Reshaping a nanobody against the A-factor receptor protein

The surface covered by this nanobody is a mostly helical patch on the A-factor receptor protein from Streptomyces. A cysteine and a tryptophan offer nonpolar surface there, among acidic side chains, arginines and small hydroxyl-bearing residues. Every structure and every change in binding described here comes from calculation rather than experiment.

Target sequence: MVRQERAARTRRSLIRAAAETFAEVGFVPASLTVISKRAGVSNGALHFHFANKGVLAEAVEAEAAETVRRLTESARARQGDSLQAVVDATHELMAALAQDVVVRGGFGLAGDIARRAVSPLHKEWQRWVEDSLCRAESSGALARGVPWTVAARVIVAATTGFEVLGGRDASWLSRQNITRSWELLLPLLADRRDLGTLLCAGSRPPAAAPEPSLVPEPELTPAPASAPEQAWGTFGH

Starting nanobody sequence: QVQLQESGGGLVQAGGSLRLSCAASGSTISDGAAGWYRQAPGKQREFVAISLYSRTYYAGSVKGRFTISRDNAKNTVYLQMNSLEPEDTAVYYCNVYLGGVAYWGQGTQVTVSA

Here is the predicted structure of the unmutated complex.
């Protein structure tokens, strides 16, 4: 019991430390020694859990993908074939990128030239958006004459852009930015009869905002020279 | 460039069946979305069915009567239309979405007589 909980905690710590390191320096320069130090474990403990850096990157990607599956499944369960599912999922994805270093690291690996050919996250998000717009098309939720394919490309491109820019400036991931973006897009995409019922800010209350840190975490963050709203501490590329 | 060739349209009595085919050339369509739209006289083009990855979607008016399928080896998508009604009379268009681009066929006429 206690040994299994300790091993699980160590594995989570390694995955988080890896995600942060991959986001800061990229896949190729990332060092397993730096990762183990960040996680507060020995190199031997790291290698007990992960045979090599590639396996560790896969674990980061898999955990990020699980988070994305949970938020997209939750949005689908609440909203069915409505465009509200897409609105809700985009808000939740941006919030996850802002709040969860594993999600941020996983998406950073998806854009990393050494990993993007095998990394699943951008493709999985694209497929979910495409599927959701096919559902909207089949249920009559899209405005007449709106090609679901073009709508999907715009949404995927915009959310990927927000993710990338959000690595340097967290305001790109904000609820206000996503809300304003939907205020622009939904009148063009949504069937006129549904538009008045769609909530651009999402149908769920926002999670509590992360506290801006003026005091860095020990060992893991630099001293705060620029303090009041913490951007992502590193860019993944 | 993808080119789409539709076939299988025609005149049929109500309650009858037709099978539409759409053969693609110029690229494989296995990684894309493929589907069917239709346009009745005096109406806007409307969604009928789409095959996207391992899933299929249908307009409510055709669910249970129409079946979309594909044969990736022949690079072809099909629409099996059963229990046809006069309201199904339209030009049927094949549509393929691949590599970020939507491709359309020329359309094939389906006429269902009462």
């Amino acid at each position: 019991m206690v040994r299994q909980e300790r091993a699980a905690r160590t594995r989570r710590s390694l995955i988080r430390a890896a995600a942060e390191t991959f986001a800061e320096v990229g896949f190729v320069p990332a060092s397993l020694t730096v990762i183990s130090k960040r996680a507060g474990v020995s190199n031997g403990a790291l290698h007990f859990h992960f045979a090599n850096k590639g396996v560790l990157a896969e674990a980061v990607e898999a955990e990020a993908a699980e988070t994305v599956r949970r938020l997209t499944e939750s949005a689908r369960a609440r909203q069915g074939d409505s465009l509200q599912a897409v609105v809700d999922a985009t808000h939740e994805l941006m919030a996850a990128l802002a709040q969860d270093v594993v999600v941020r690291g996983g998406f950073g690996l998806a854009g990393d030239i050494a990993r993007r050919a095998v990394s699943p996250l951008h493709k999985e998000w694209q497929r979910w958006v495409e599927d959701s717009l096919c559902r909207a098309e089949s249920s009559g939720a899209l405005a007449r004459g709106v090609p679901w394919t073009v709508a999907a490309r715009v949404i995927v491109a915009a959310t990927t852009g927000f993710e990338v820019l959000g690595g340097r400036d967290a305001s790109w991931l904000s609820r206000q930015n996503i809300t304003r973006s939907w205020e622009l897009l939904l009148p063009l995409l949504a069937d006129r009869r549904d538009l008045g019922t769609l909530l651009c800010a999402g149908s769920r209350p926002p999670a509590a905002a992360p506290e801006p840190s003026l005091v860095p975490e020990p060992e893991l963050t630099p001293a705060p020279a620029s303090a009041p709203e913490q951007a992502w501490g590193t860019f993944g590329h | 460039q993808v080119q789409l060739q539709e076939s299988g349209g025609g005149l049929v009595q109500a309650g009858g069946s037709l099978r539409l085919s759409c053969a693609a050339s110029g690229s494989t369509i296995s990684d894309g979305a493929a589907g069917w739209y239709r346009q009745a006289p005096g109406k806007q083009r409307e969604f009928v069915a789409i095959s996207l990855y391992s899933r299929t979607y249908y307009a409510g008016s055709v669910k249970g009567r129409f079946t979309i399928s594909r044969d990736n080896a022949k690079n072809t998508v099909y629409l099996q239309m059963n229990s046809l009604e006069p309201e199904d009379t339209a030009v049927y268009y094949c549509n393929v979405y691949l590599g970020g681009v939507a491709y359309w066929g020329q359309g094939t006429q389906v006429t269902v007589s009462a």

Residues are numbered sequentially along each chain, not by an antibody scheme. Most of the starting contacts come from the nanobody's CDR2 loop, where Ile50, Leu52, Tyr53, Arg55 and Tyr57 lie along the target's helical stretch from Arg127 to Arg135. Ala33 in CDR1 meets the target's Trp148, and Tyr97 in CDR3 rests against its Thr149 and Arg153. From the framework, Phe47 touches the target's Glu137 and Ser138, while Gln44 reaches Arg144 in a target loop. Each mutant is made from, and compared with, the current lead, meaning the best design so far.

The first mutant carries Y53E in CDR2, and its predicted affinity decreases sharply. The tyrosine lies against the target's Arg127 and forms a hydrogen bond with Glu130. With glutamate, the nanobody cannot be placed reliably, so there are no new contacts to inspect. A likely reason is that the mutation removes a ring and sets a negative charge beside an acidic partner. The starting design remains the lead.

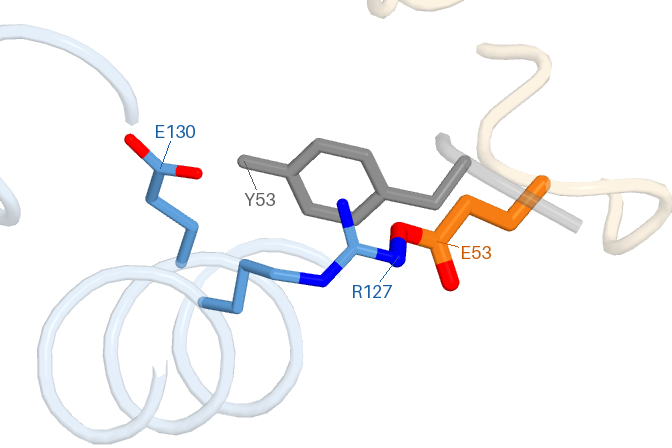
Y53E beside the target's Arg127 and Glu130, with the old side chain in gray, the new one in orange and target residues in blue. Dashes in these pictures mark polar contacts in a single prediction; some don't hold up in repeat predictions, and the text doesn't count them.

With I50V, also in CDR2, the modelled interface improves. Isoleucine touches the target's Cys134 and Trp148, whereas valine, a carbon smaller, touches only Cys134. Elsewhere, the backbone of the nanobody's Tyr58 gains a hydrogen bond to the target's Ser138, and Tyr97 loses contact with the target's Arg153. The smaller side chain may let the loop settle differently against the helix. I50V is carried forward.

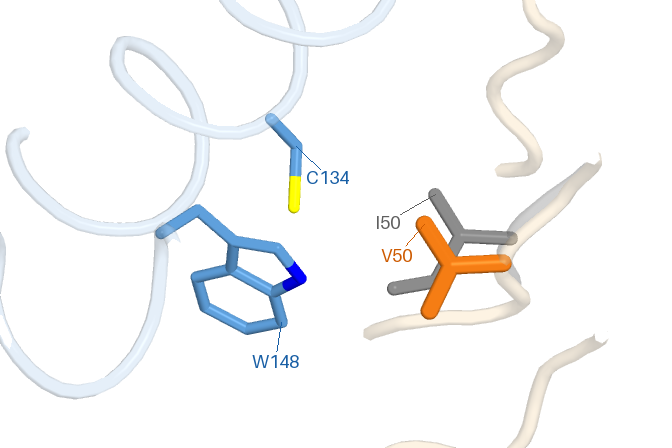
I50V with the target's Cys134 and Trp148.

Combining L52Y and Y57F in CDR2 with Y97L in CDR3 sends computed binding far down. In the current lead, Leu52 sits against the target's Glu130 and Trp148, Tyr57 hydrogen-bonds to its Asp131 while covering Cys134 and Arg135, and Tyr97 touches its Thr149. The mutant has no dependable bound arrangement. Crowding at position 52, the missing hydroxyl at 57 or the missing ring at 97 could each contribute, but their effects cannot be separated. None is kept.

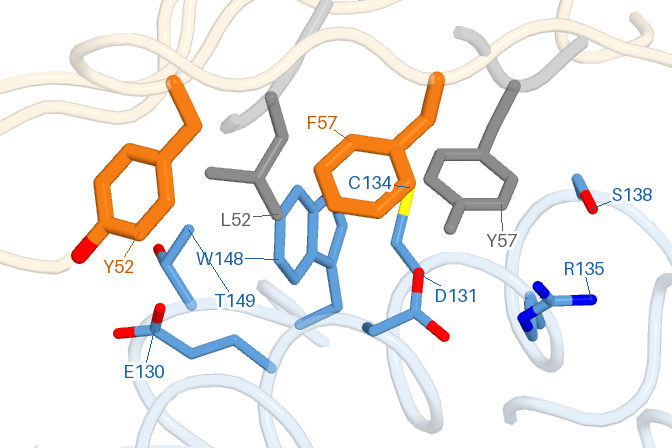
L52Y and Y57F with target residues including Glu130, Asp131, Cys134, Arg135 and Trp148.

R55K exchanges one positive CDR2 side chain for another, and predicted affinity increases. Arg55 forms a salt bridge with the target's Asp131 in the starting design, but in the current lead it only sits near the like-charged Arg135 of the target. Lysine restores the bridge, although Arg135 is still close. Since the charge is unchanged, the gain probably reflects how well the compact amino group reaches the aspartate. This mutant becomes the lead.

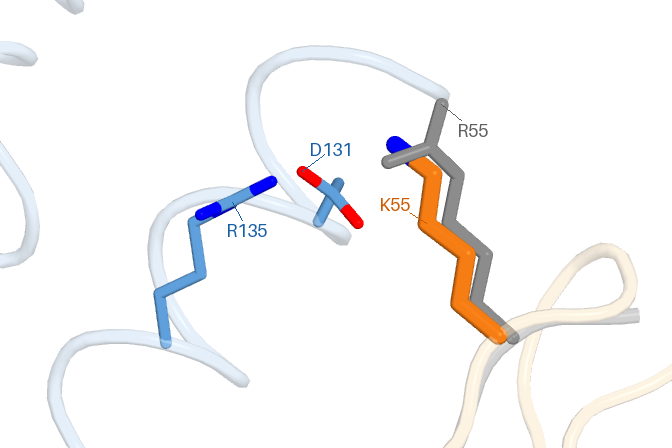
R55K with the target's Asp131 and Arg135.

The Y57L mutant comes out far behind in the prediction. The lead's Tyr57 spreads across the target's Cys134, Arg135 and Ser138 and hydrogen-bonds to Asp131. With leucine, the position of the nanobody becomes uncertain. Leucine is hydrophobic but has neither a flat ring nor a hydroxyl, which suggests that nonpolar bulk is not enough here. The lead keeps its tyrosine.

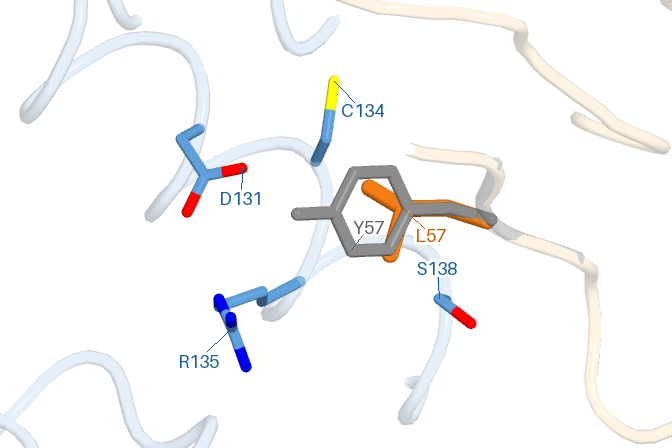
Y57L, laid onto the earlier design's pose, with the target's Asp131, Cys134, Arg135 and Ser138.

When the same position is changed by Y57S, the modelled interface deteriorates severely. No trustworthy complex emerges to replace the tyrosine's contacts. Serine has a hydroxyl, but is presumably too short to reach the target's Asp131 or cover the neighbouring helix surface. Together with the leucine result, this suggests that the site favors a long, flat side chain with a polar tip. The mutation is dropped.

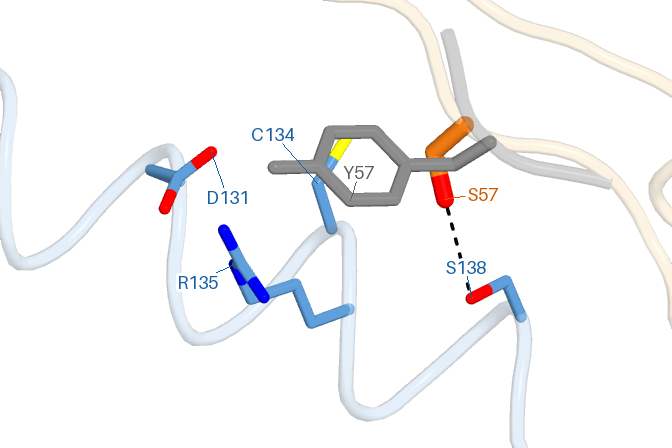
Y57S with the target's Asp131, Cys134, Arg135 and Ser138.

Y53S puts serine at another CDR2 position, and computed binding goes down. The tyrosine's contact with the target's Arg127 and its hydrogen bond to Glu130 disappear, and serine finds no lasting partner. The loss is milder than with glutamate, as might be expected if leaving a gap costs less than adding a repelling charge. The lead is unchanged.

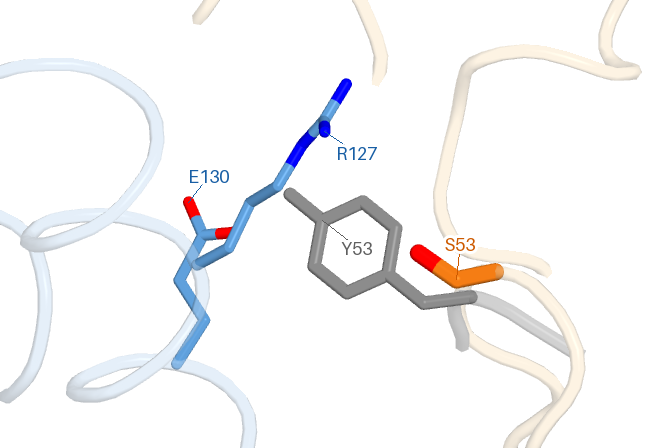
Y53S with the target's Arg127 and Glu130.

The Y53H mutant comes out ahead in the prediction. Histidine preserves the contact with the target's Arg127 and the hydrogen bond to Glu130, and it also leans against Glu130 and hydrogen-bonds to Asp131. A compact ring bearing polar nitrogens seems well suited to these adjacent acids, enough to offset a lost hydrogen bond between the nanobody's Gly100 backbone and the target's Arg153. The lead now carries I50V, Y53H and R55K.

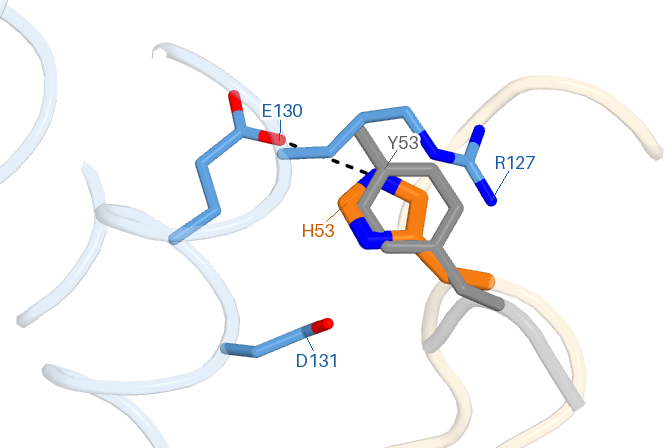
Y53H with the target's Arg127, Glu130 and Asp131.

With L52G, H53T and Y57H together in CDR2, predicted affinity decreases steeply. The original residues engage the target from Arg127 to Arg135 and at Trp148, while the mutant cannot be positioned with any certainty. Glycine removes the leucine side chain, threonine has less reach than histidine, and histidine is shorter than tyrosine. Any of these might loosen the fit, and all are discarded.

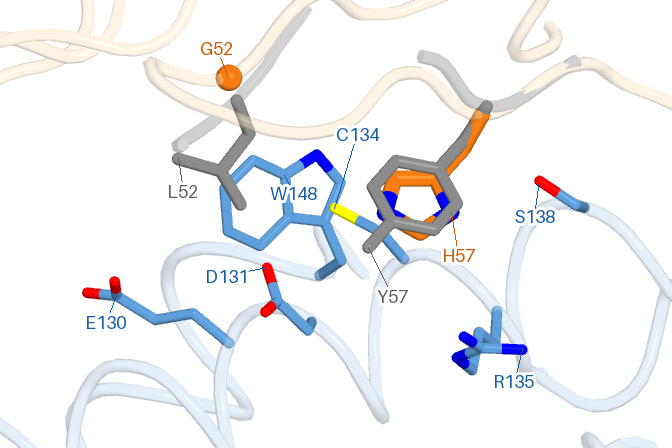
Y57H and L52G, laid onto the earlier design's pose, with the target's Glu130, Asp131, Cys134, Arg135, Ser138 and Trp148.

After T56I in CDR2, the modelled interface deteriorates. Neither threonine nor isoleucine holds a consistent contact with the target, so the effect appears indirect. The nanobody's Tyr58 backbone loses its hydrogen bond to the target's Ser138, while its Gly100 backbone regains the bond to the target's Arg153. This may reflect a less favorable seating of the nanobody. The current lead stays in place.

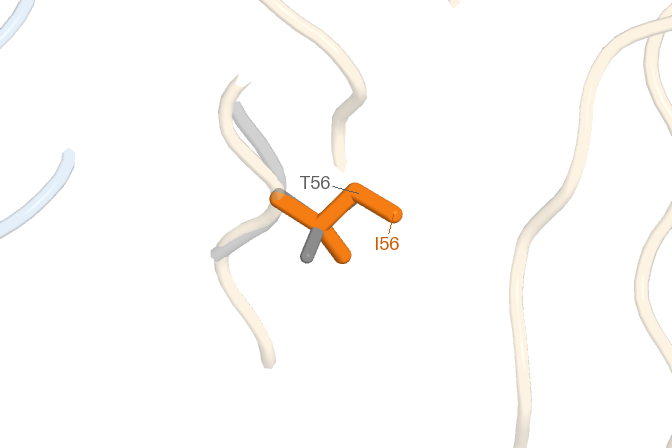
T56I, with no target residue close enough to be drawn.

T28S, in CDR1, leaves computed binding about where it was. Neither side chain steadily engages the target, and removing a methyl group outside the contact surface would be expected to matter little. The mutation is not adopted.

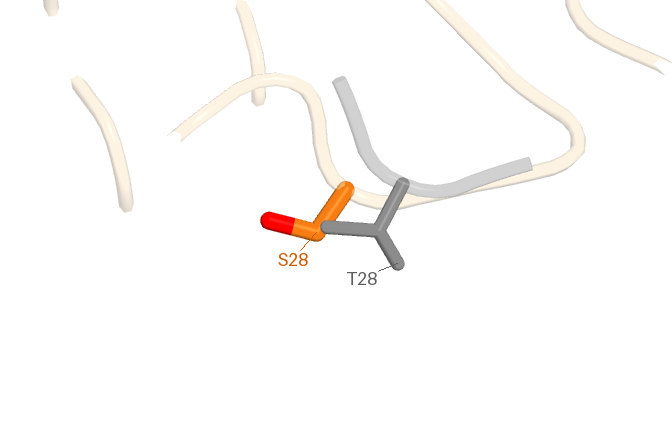
T28S, with no target residue near enough to appear.

For L52S in CDR2, predicted affinity decreases greatly. Leucine rests against the target's Glu130 and Trp148, and the serine mutant yields no reliable binding geometry. A small polar side chain probably cannot replace the nonpolar surface that leucine presents to the tryptophan ring. Leu52 stays.

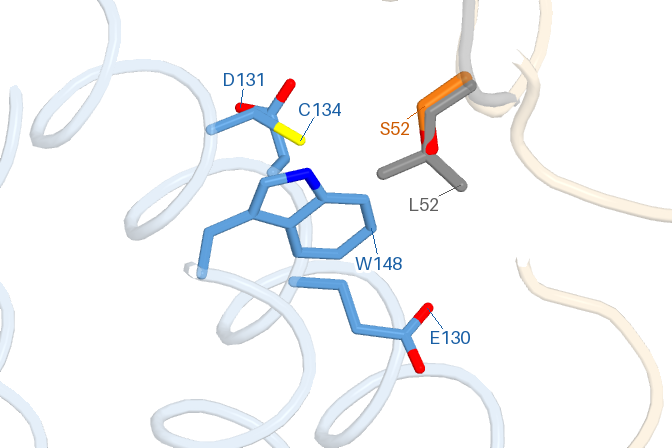
L52S with the target's Glu130, Asp131, Cys134 and Trp148.

The L52H mutant comes out behind in the prediction, though less so than the serine version. Histidine retains leucine's partners, adds contact with the target's Asp131 and Cys134, and hydrogen-bonds to Glu130. The nanobody's Val50 and Tyr97 also reach the target's Trp148, and its Tyr37 gains a hydrogen bond to the target's Glu137. However, neighbouring His53 loses its hold on the target's Glu130 and its hydrogen bond to Asp131. The histidines may be competing for the same acidic patch, a reminder that new contacts need not repay those they displace. The lead keeps leucine.

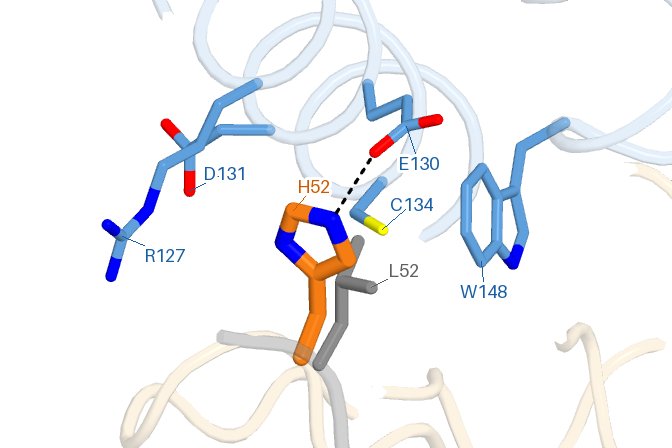
L52H with the target's Arg127, Glu130, Asp131, Cys134 and Trp148.

When H53E in CDR2 joins Y97L and G100D in CDR3, the modelled interface deteriorates drastically. In the lead, His53 bonds to the target's Glu130 and Asp131, Tyr97 touches its Thr149, and Gly100 only grazes its Arg153. The mutant's placement is too uncertain to show whether the new aspartate pairs with that arginine. Repulsion at position 53 would agree with Y53E, but the other mutations may share the blame. None is retained.

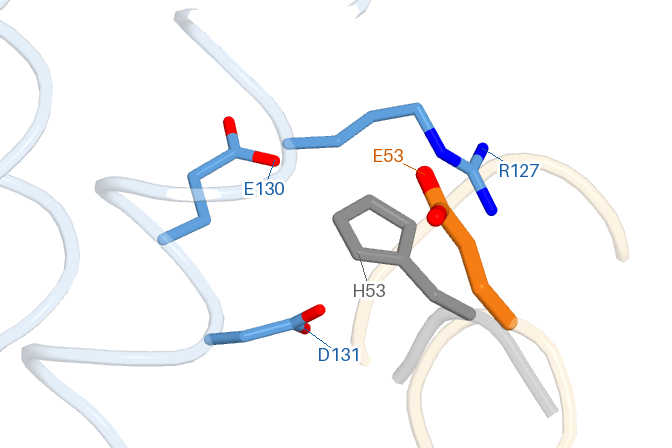
H53E, laid onto the earlier design's pose, with the target's Arg127, Glu130 and Asp131.

With T56I and Y58R in CDR2 and A102N in CDR3, computed binding goes up. Asn102 forms a hydrogen bond to the target's Thr149, where alanine has no regular contact. Arg58 keeps tyrosine's backbone hydrogen bond to the target's Ser138, and position 56 still has no steady partner. The asparagine's amide is a plausible source of the gain, but no mutant isolates it. T56I is unfavorable alone, so it may be either outweighed here or better accommodated. All three mutations are kept.

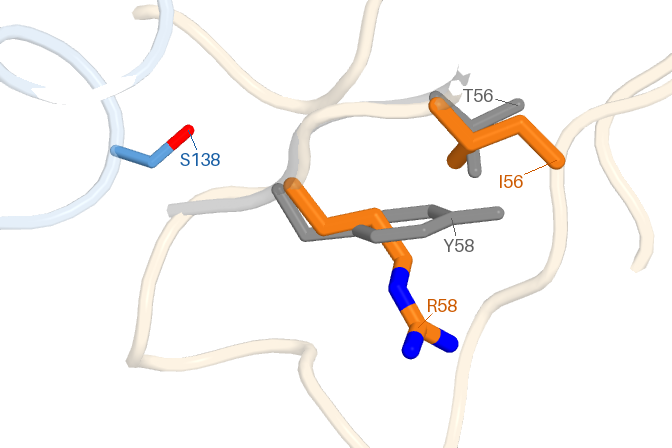
Y58R and T56I with the target's Ser138.

This mutant is the best design overall, carrying I50V, Y53H, R55K, T56I, Y58R and A102N. It comes out far ahead of the starting nanobody in the prediction, although confidence in its modelled interface is only moderate.

Final nanobody sequence: QVQLQESGGGLVQAGGSLRLSCAASGSTISDGAAGWYRQAPGKQREFVAVSLHSKIYRAGSVKGRFTISRDNAKNTVYLQMNSLEPEDTAVYYCNVYLGGVNYWGQGTQVTVSA

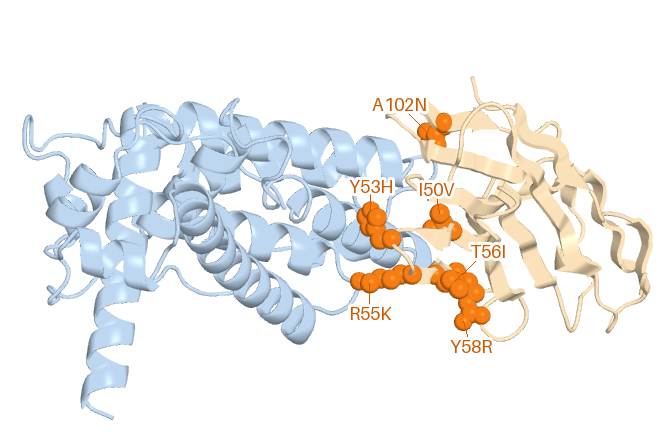
The whole final complex, with the target in pale blue, the nanobody in pale orange and side chains that differ from the start as orange spheres.

For this target, the predictions favor a CDR2 closely fitted to the helix bearing Glu130 and Asp131. On the nanobody, that means a hydrogen-bonding ring at 53, with histidine the best tried, a lysine at 55 to pair with the target's Asp131, and a tyrosine at 57 to bond with the same aspartate while covering Cys134 and Arg135. Modest aliphatic side chains suit the nonpolar surface, with Val50 against the target's Cys134 and Leu52 against its Trp148. Around this core, the nanobody's Ala33 and Phe47 add packing, the backbones of its Arg58 and Gly60 bond to the target's Ser138, and its polar Tyr97 and Asn102 bond to the target's Arg153 and Thr149, respectively. The predictions disfavor an acidic or very small residue at 53, leucine or serine in place of Tyr57, and polar replacements for Leu52, even one that brings extra contacts.